Researcher: The target is a Bacillota group II intron maturase-specific domain-containing protein, possibly just one domain of it: MQKLGVSNSYKVQKLNELIRGWINYFKIGSMKTLCAKLDSNIRYRLRMCIWKHWKTPQNRAKNLMKLGIEKNRAFHVAYAGYRIAYVCNKGAVNVAISNKRLTQFGLVSMLDYYTKRCVTC

The starting design is a 65-residue minibinder: MSPRELERRFDRKLRHATRLFRRAKRRERESGGDLSPAELRRDARTVGYALKRAPFAAIDFLVAQ

The predicted pose of the binder on its target:
Amino acid sequence: MQKLGVSNSYKVQKLNELIRGWINYFKIGSMKTLCAKLDSNIRYRLRMCIWKHWKTPQNRAKNLMKLGIEKNRAFHVAYAGYRIAYVCNKGAVNVAISNKRLTQFGLVSMLDYYTKRCVTC
Amino acid sequence: MSPRELERRFDRKLRHATRLFRRAKRRERESGGDLSPAELRRDARTVGYALKRAPFAAIDFLVAQ
Repeated sequence: MQKLGVSNSYKVQKLNELIRGWINYFKIGSMKTLCAKLDSNIRYRLRMCIWKHWKTPQNRAKNLMKLGIEKNRAFHVAYAGYRIAYVCNKGAVNVAISNKRLTQFGLVSMLDYYTKRCVTC
Repeated sequence: MSPRELERRFDRKLRHATRLFRRAKRRERESGGDLSPAELRRDARTVGYALKRAPFAAIDFLVAQ
């Protein structure tokens, strides 16, 4: 998987600037919950994109095992034919493609940035 | 969808979110600072939802390469 924000387009950089500007401008109490919800939605969609990129059940099982999922569970999830929304919402895919691994792609966490700003307020 | 088409879609979503953010800032300025906390939260949410759509397009573009 390529890193999102390391050497790529200035467009991801512009997006991160807009996110940070939005948080800095509106930083109000209820915004913490909104930031957490948006992060969750973005991570869910990133998992969906990765799952789609893996394409075949064989690749999906192989990659799940590479990411530490037990063989029987990896094959079950990869071959069961579950809808992508269900697969990427919980379970083995979330364990395999953890929040830690998604952070390595360089996309700004809205909640982490918000929390950091609130500490300094 | 091709990488070029995904890039154009991302640009469109980014411009839309930027426009909505500028509109929200203008609204507060023209009110003289009189927007209620509820109105400010509504404006923040509107911009936030537009910001949500831009990352999805960016992710699709980057993964497609």

Where does it sit?

Modeller: Its two helices lie across a mostly helical target surface. This includes an aromatic patch (W22, Y25, F26) and aliphatic residues (L15, L18, L38, I42), bordered by the charged K11 and R45. All structures and binding effects here are computed, not measured. Each mutant is compared with the template, the best design so far.

Researcher: Gain, loss or no change from F10W?

Modeller: A predicted loss. F10, in the first helix, packs against target K11 and L15. With tryptophan, the binder's placement becomes uncertain, perhaps because the larger ring doesn't fit.

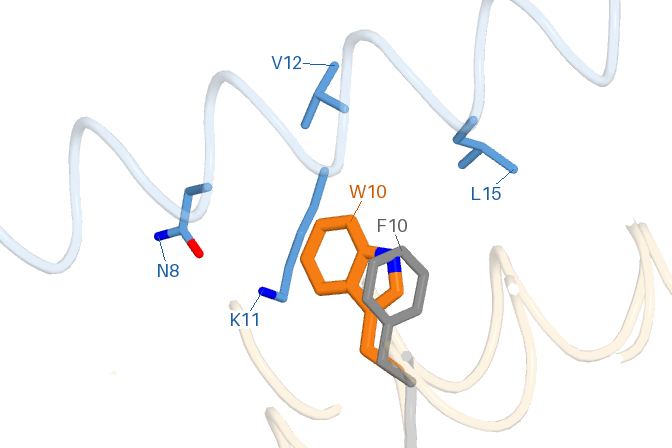
F10W near target K11 and L15, with the old side chain gray, the new one orange and target residues blue. These views use one predicted model apiece and draw its polar contacts as dashes; the text follows the consensus of the predictions, so the two can differ.

Researcher: Does binding get worse or better with E28M?

Modeller: Worse, most likely. E28, in the first helix, hydrogen-bonds to target Y25. Methionine still touches that ring but cannot replace the bond. The binder shifts, gaining contacts with target I50 and F105 while losing others with L15, I28 and L46.

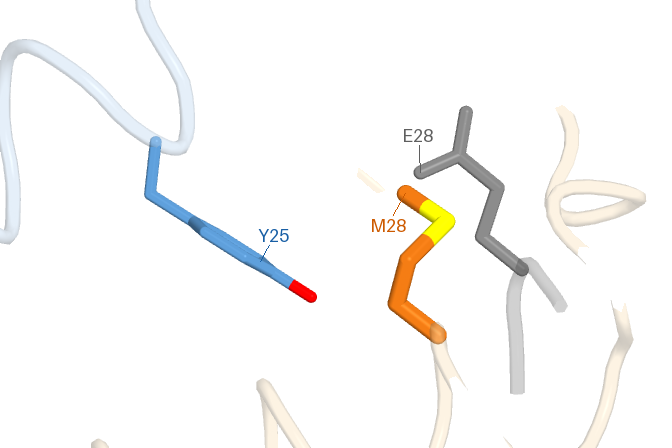
E28M beside target Y25.

Researcher: D60L: good idea or bad idea for binding?

Modeller: Bad idea; predicted binding drops. D60, in the second helix, only grazes target C49, yet the leucine mutant has no reliable pose. That faint contact doesn't explain the loss.

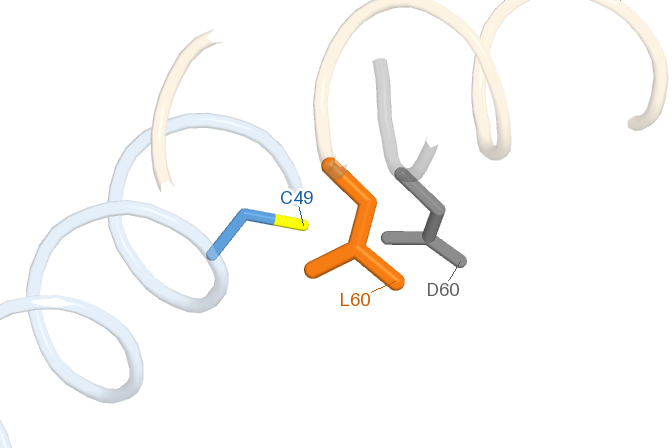
D60L, overlaid on the earlier pose, near target C49.

Researcher: True or false: F10I would cost the binder some binding.

Modeller: True, and the predicted loss is large. Phenylalanine's packing on target K11 and L15 gives way to an uncertain pose. Since both larger and smaller hydrophobic residues do worse, the fit probably depends on shape.

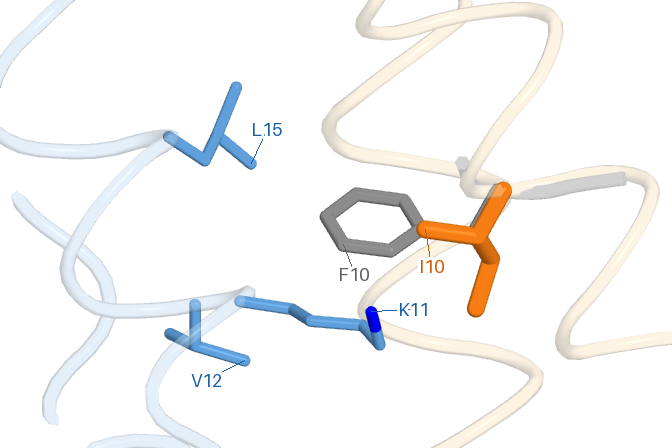
F10I, overlaid on the earlier pose, near target K11, V12 and L15.

Researcher: Gain, loss or no change from Y49L?

Modeller: A loss, as modelled. Y49, in the second helix, just brushes target K37 and L38, and leucine leaves the docking in doubt. The ring may matter more than those light contacts suggest.

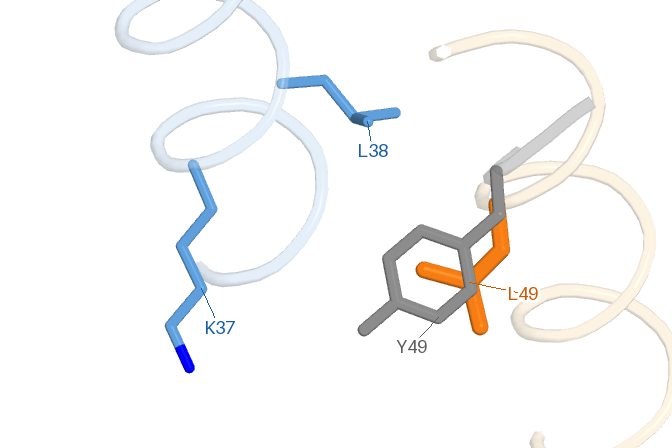
Y49L near target K37 and L38.

Researcher: Is binding worse or better with R41Q?

Modeller: Better, most likely, so this becomes the template. R41, early in the second helix, packs on target I28; glutamine only skims I28 and S30. Binder K52 also loses contact with target N41. The contacts don't explain the gain, though shedding a positive charge might help against such a basic target.

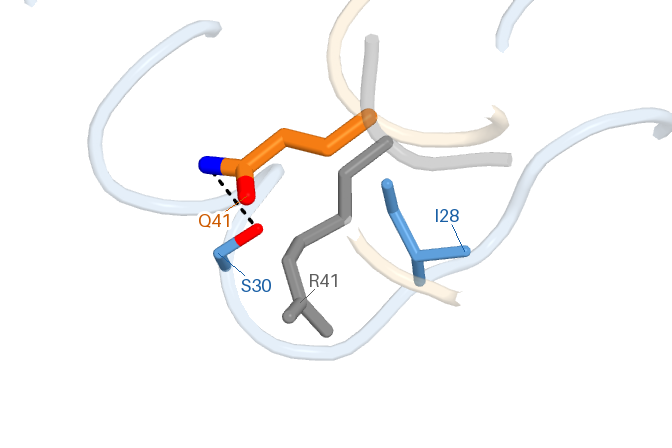
R41Q near target I28 and S30.

Researcher: Is Q65Y a good or bad idea?

Modeller: Bad; binding is expected to fall. The C-terminal glutamine hardly reaches target G5 and N8, whereas tyrosine packs on target L4. That added contact doesn't pay off, for reasons that are unclear.

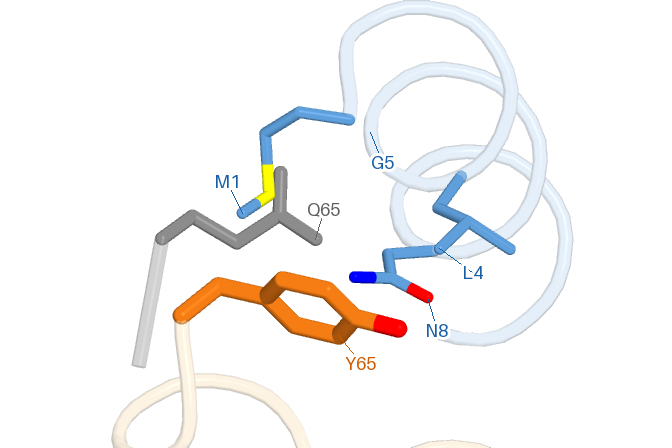
Q65Y near target L4, G5 and N8.

Researcher: True or false: I59V would weaken binding.

Modeller: True, by a large predicted margin. I59, in the second helix, rests on target L46 and C49. Valine meets target H53 instead, in a shifted pose where binder F10 and P55 both leave target L15. Isoleucine's extra carbon may help hold the helix in register.

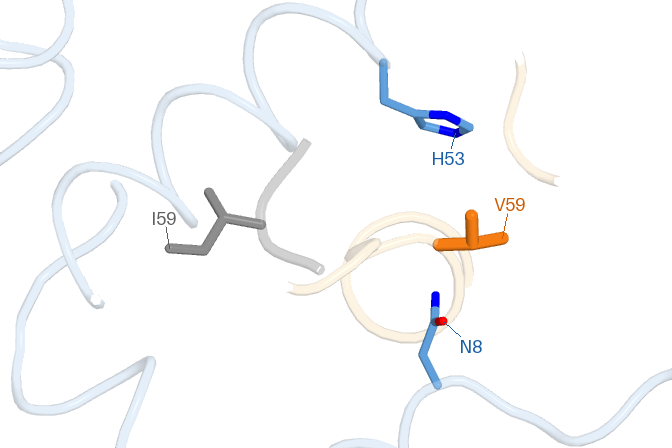
I59V near target N8 and H53, with the old binder overlaid on the new pose.

Researcher: Gain, loss or no change from D11Q?

Modeller: A computed loss. D11, in the first helix, forms a salt bridge with target K11. Neutral glutamine scarcely touches that lysine, so the charge pair probably matters.

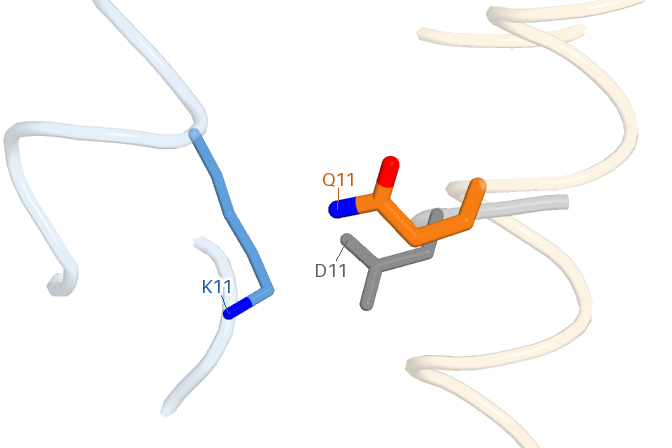
D11Q beside target K11.

Researcher: Does K25W make binding worse or better?

Modeller: Much worse, most likely. K25, in the first helix, lies against target Y25. With tryptophan, no dependable pose emerges. A slim, flexible chain may fit beside that ring where a rigid indole cannot.

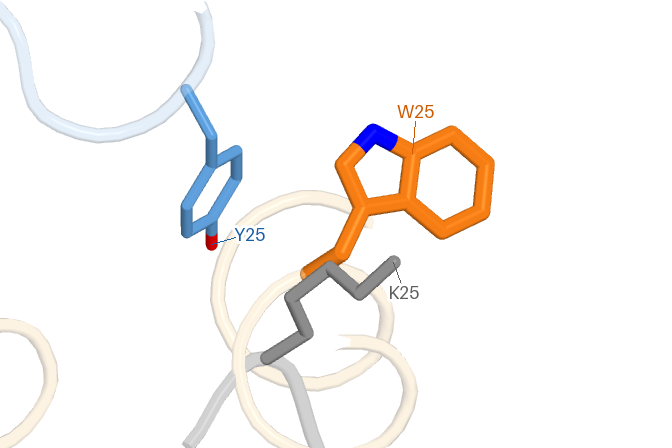
K25W beside target Y25.

Researcher: F61W: good idea or bad?

Modeller: Neither, really; predicted binding holds steady, and the template stays. F61, late in the second helix, contacts target L4 and N8. Tryptophan trades L4 for target K11, and binder K52 regains target N41. There seems to be room for a larger ring, but no reward.

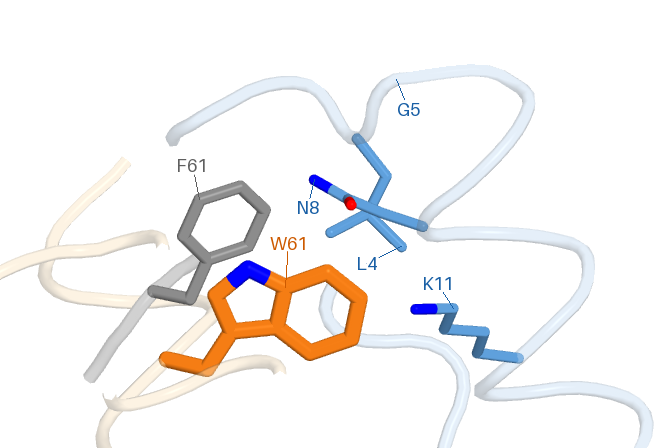
F61W near target L4, N8 and K11.

Researcher: True or false: A44M would cost some binding.

Modeller: False; it is predicted to gain, and joins R41Q in the template. A44, in the second helix, touches target F26 and makes a backbone hydrogen bond with target W22. Methionine keeps the bond and packs on target W22, F26, I28, M31 and L34, apparently filling a hydrophobic hollow that alanine leaves open. Elsewhere, binder K52 picks up target N41, and binder I59 reaches target L107.

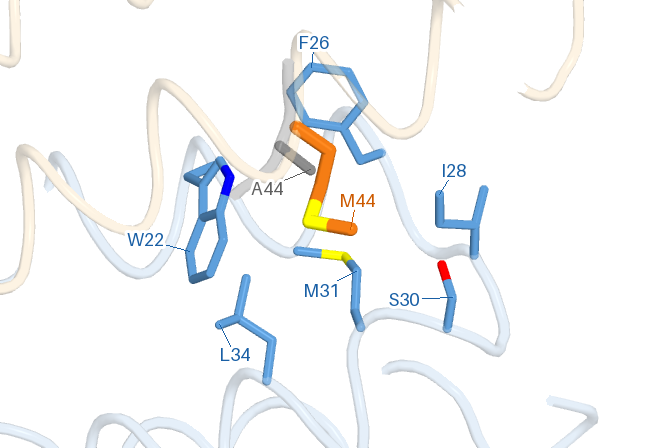
A44M among target W22, F26, I28, M31 and L34.

Researcher: Gain, loss or no change from R9E?

Modeller: Essentially no predicted change, so R9 stays. Neither residue makes a lasting target contact from this spot in the first helix, which may explain why charge reversal matters little. Binder Y49 loses its packing on target L38.

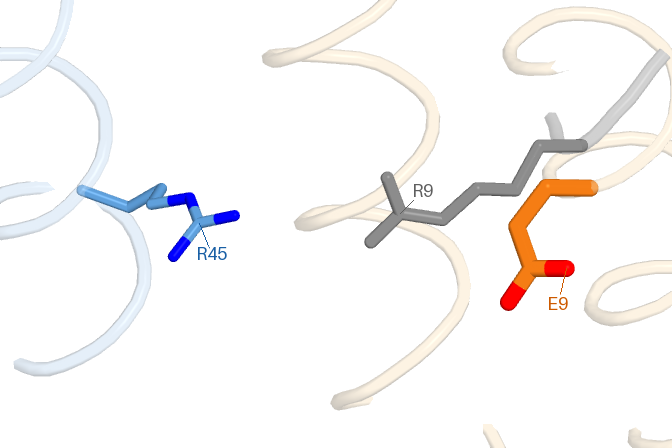
R9E with target R45.

Researcher: Worse or better with L62N?

Modeller: Far worse, most likely. L62, near the end of the second helix, packs on target N8 and F105. Asparagine leaves the binder without a convincing placement, plausibly because a polar amide is a poor partner for that phenyl ring.

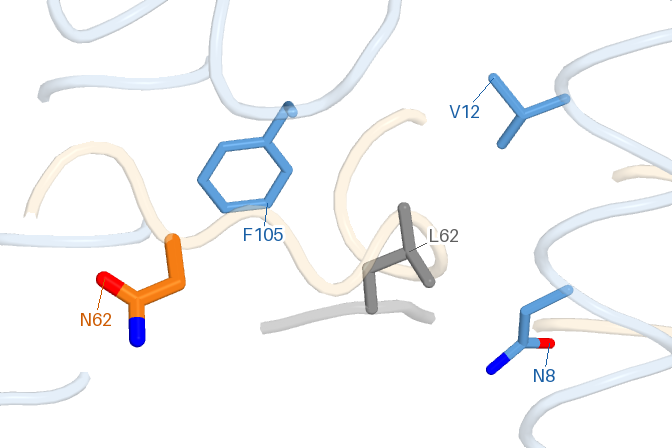
L62N, overlaid on the earlier pose, near target N8, V12 and F105.

Researcher: Good idea or bad idea: K52Q?

Modeller: Neither; modelled binding is about level, so K52 remains. From the middle of the second helix, both residues pack on target L38 and N41. Glutamine adds a hydrogen bond to N41, while binder I59 loses target L107. The positive charge appears dispensable.

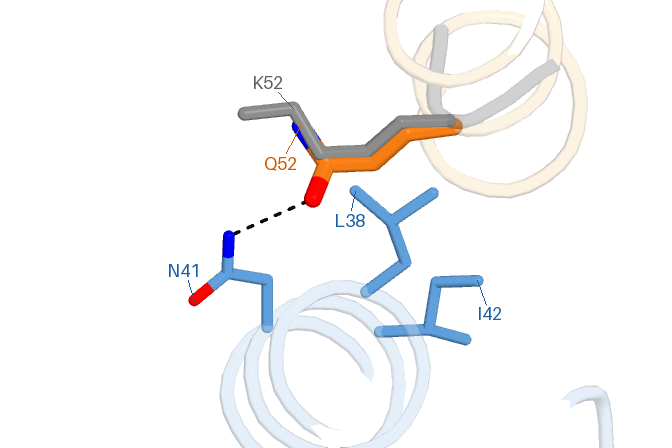
K52Q near target L38, N41 and I42.

Researcher: True or false: F21H would reduce binding.

Modeller: True; the prediction is a heavy loss. F21, in the first helix, nestles among target L18, G21, W22, Y25 and F26. With histidine, the pose cannot be trusted. A smaller, more polar ring probably suits this oily pocket poorly.

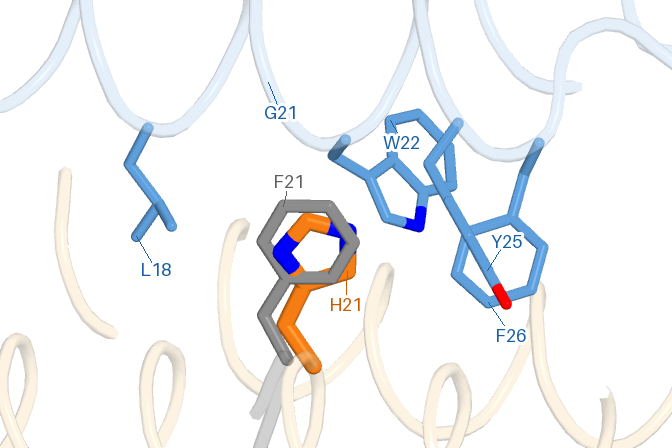
F21H among target L18, G21, W22, Y25 and F26.

Researcher: Gain, loss or no change from F61Y?

Modeller: No real change is predicted, and F61 stays. In the current template it packs on target N8. Tyrosine keeps that contact and adds a hydrogen bond to N8, which may be worth little if water competes for it.

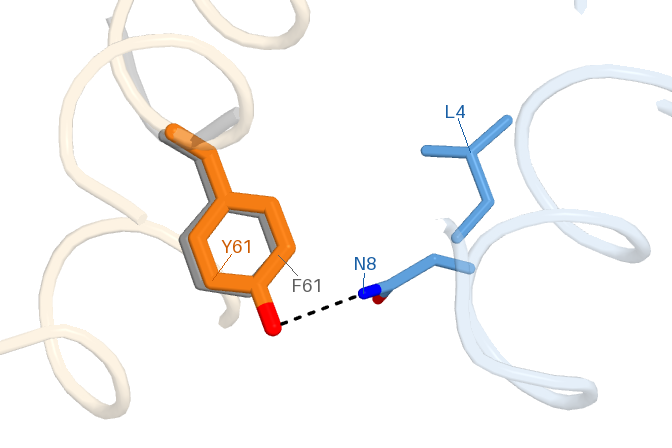
F61Y near target L4 and N8.

Researcher: Does binding get worse or better with P55H?

Modeller: Better, most likely, and the template takes it up. P55, within the second helix, contacts target L15 and I42. Histidine keeps I42 and exchanges L15 for target L107. Binder I59 gives up L107, while binder V63 gains target I50. The ring's reach may help, as may removing a proline from a helix; this mutant cannot separate the two.

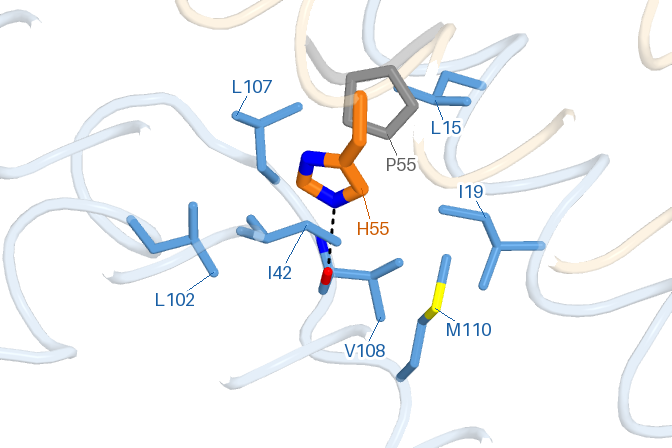
P55H near target L15, I42 and L107.

Researcher: And T18V: good or bad for binding?

Modeller: Neither; binding is expected to hold, so T18 stays. This first-helix threonine lightly touches target L18. Valine, similar in shape but nonpolar, packs against it, apparently adding too little to matter.

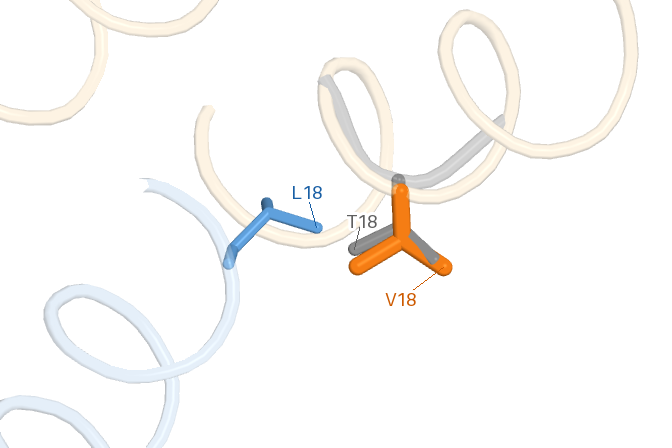
T18V beside target L18.

Researcher: Which design is best overall?

Modeller: R41Q+A44M+P55H, predicted to be far better than the start, with a confidently modelled interface: MSPRELERRFDRKLRHATRLFRRAKRRERESGGDLSPAELQRDMRTVGYALKRAHFAAIDFLVAQ

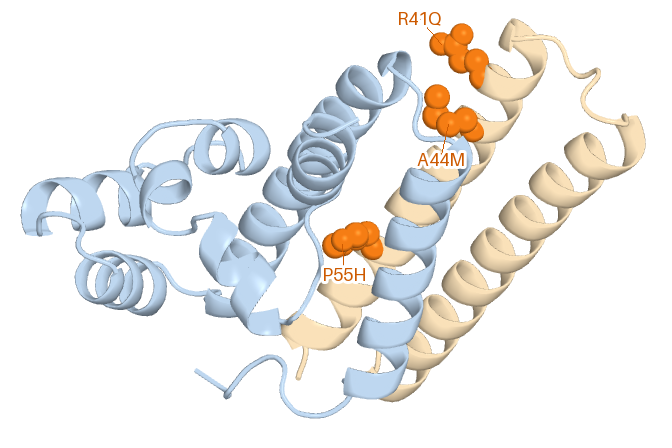
The final complex, with the target pale blue, the binder pale orange and the side chains that differ from the start as orange spheres.

Researcher: What does this target want from a binder?

Modeller: The predictions favor well-fitted hydrophobic side chains. Binder F21 and M44 cover the patch around target W22 and F26, supported by binder V47 and L51, which remain untested. Binder F10 suits target L15, I59 suits target L46 and C49, and L62 suits target F105. Histidine is preferred to proline at binder position 55, and glutamine to arginine at 41.

They also favor keeping binder D11 for target K11, and binder K25 and E28 for target Y25. Binder Y49 and D60 both outperform leucine, and in the final model D60 forms a salt bridge with target R45.

Binder positions 9, 18, 52 and 61 tolerate the mutations tried, without benefiting. The models argue against polar replacements at 21 and 62, shortening 59, tryptophan at 10 or 25, isoleucine at 10, and assuming that one more contact means tighter binding.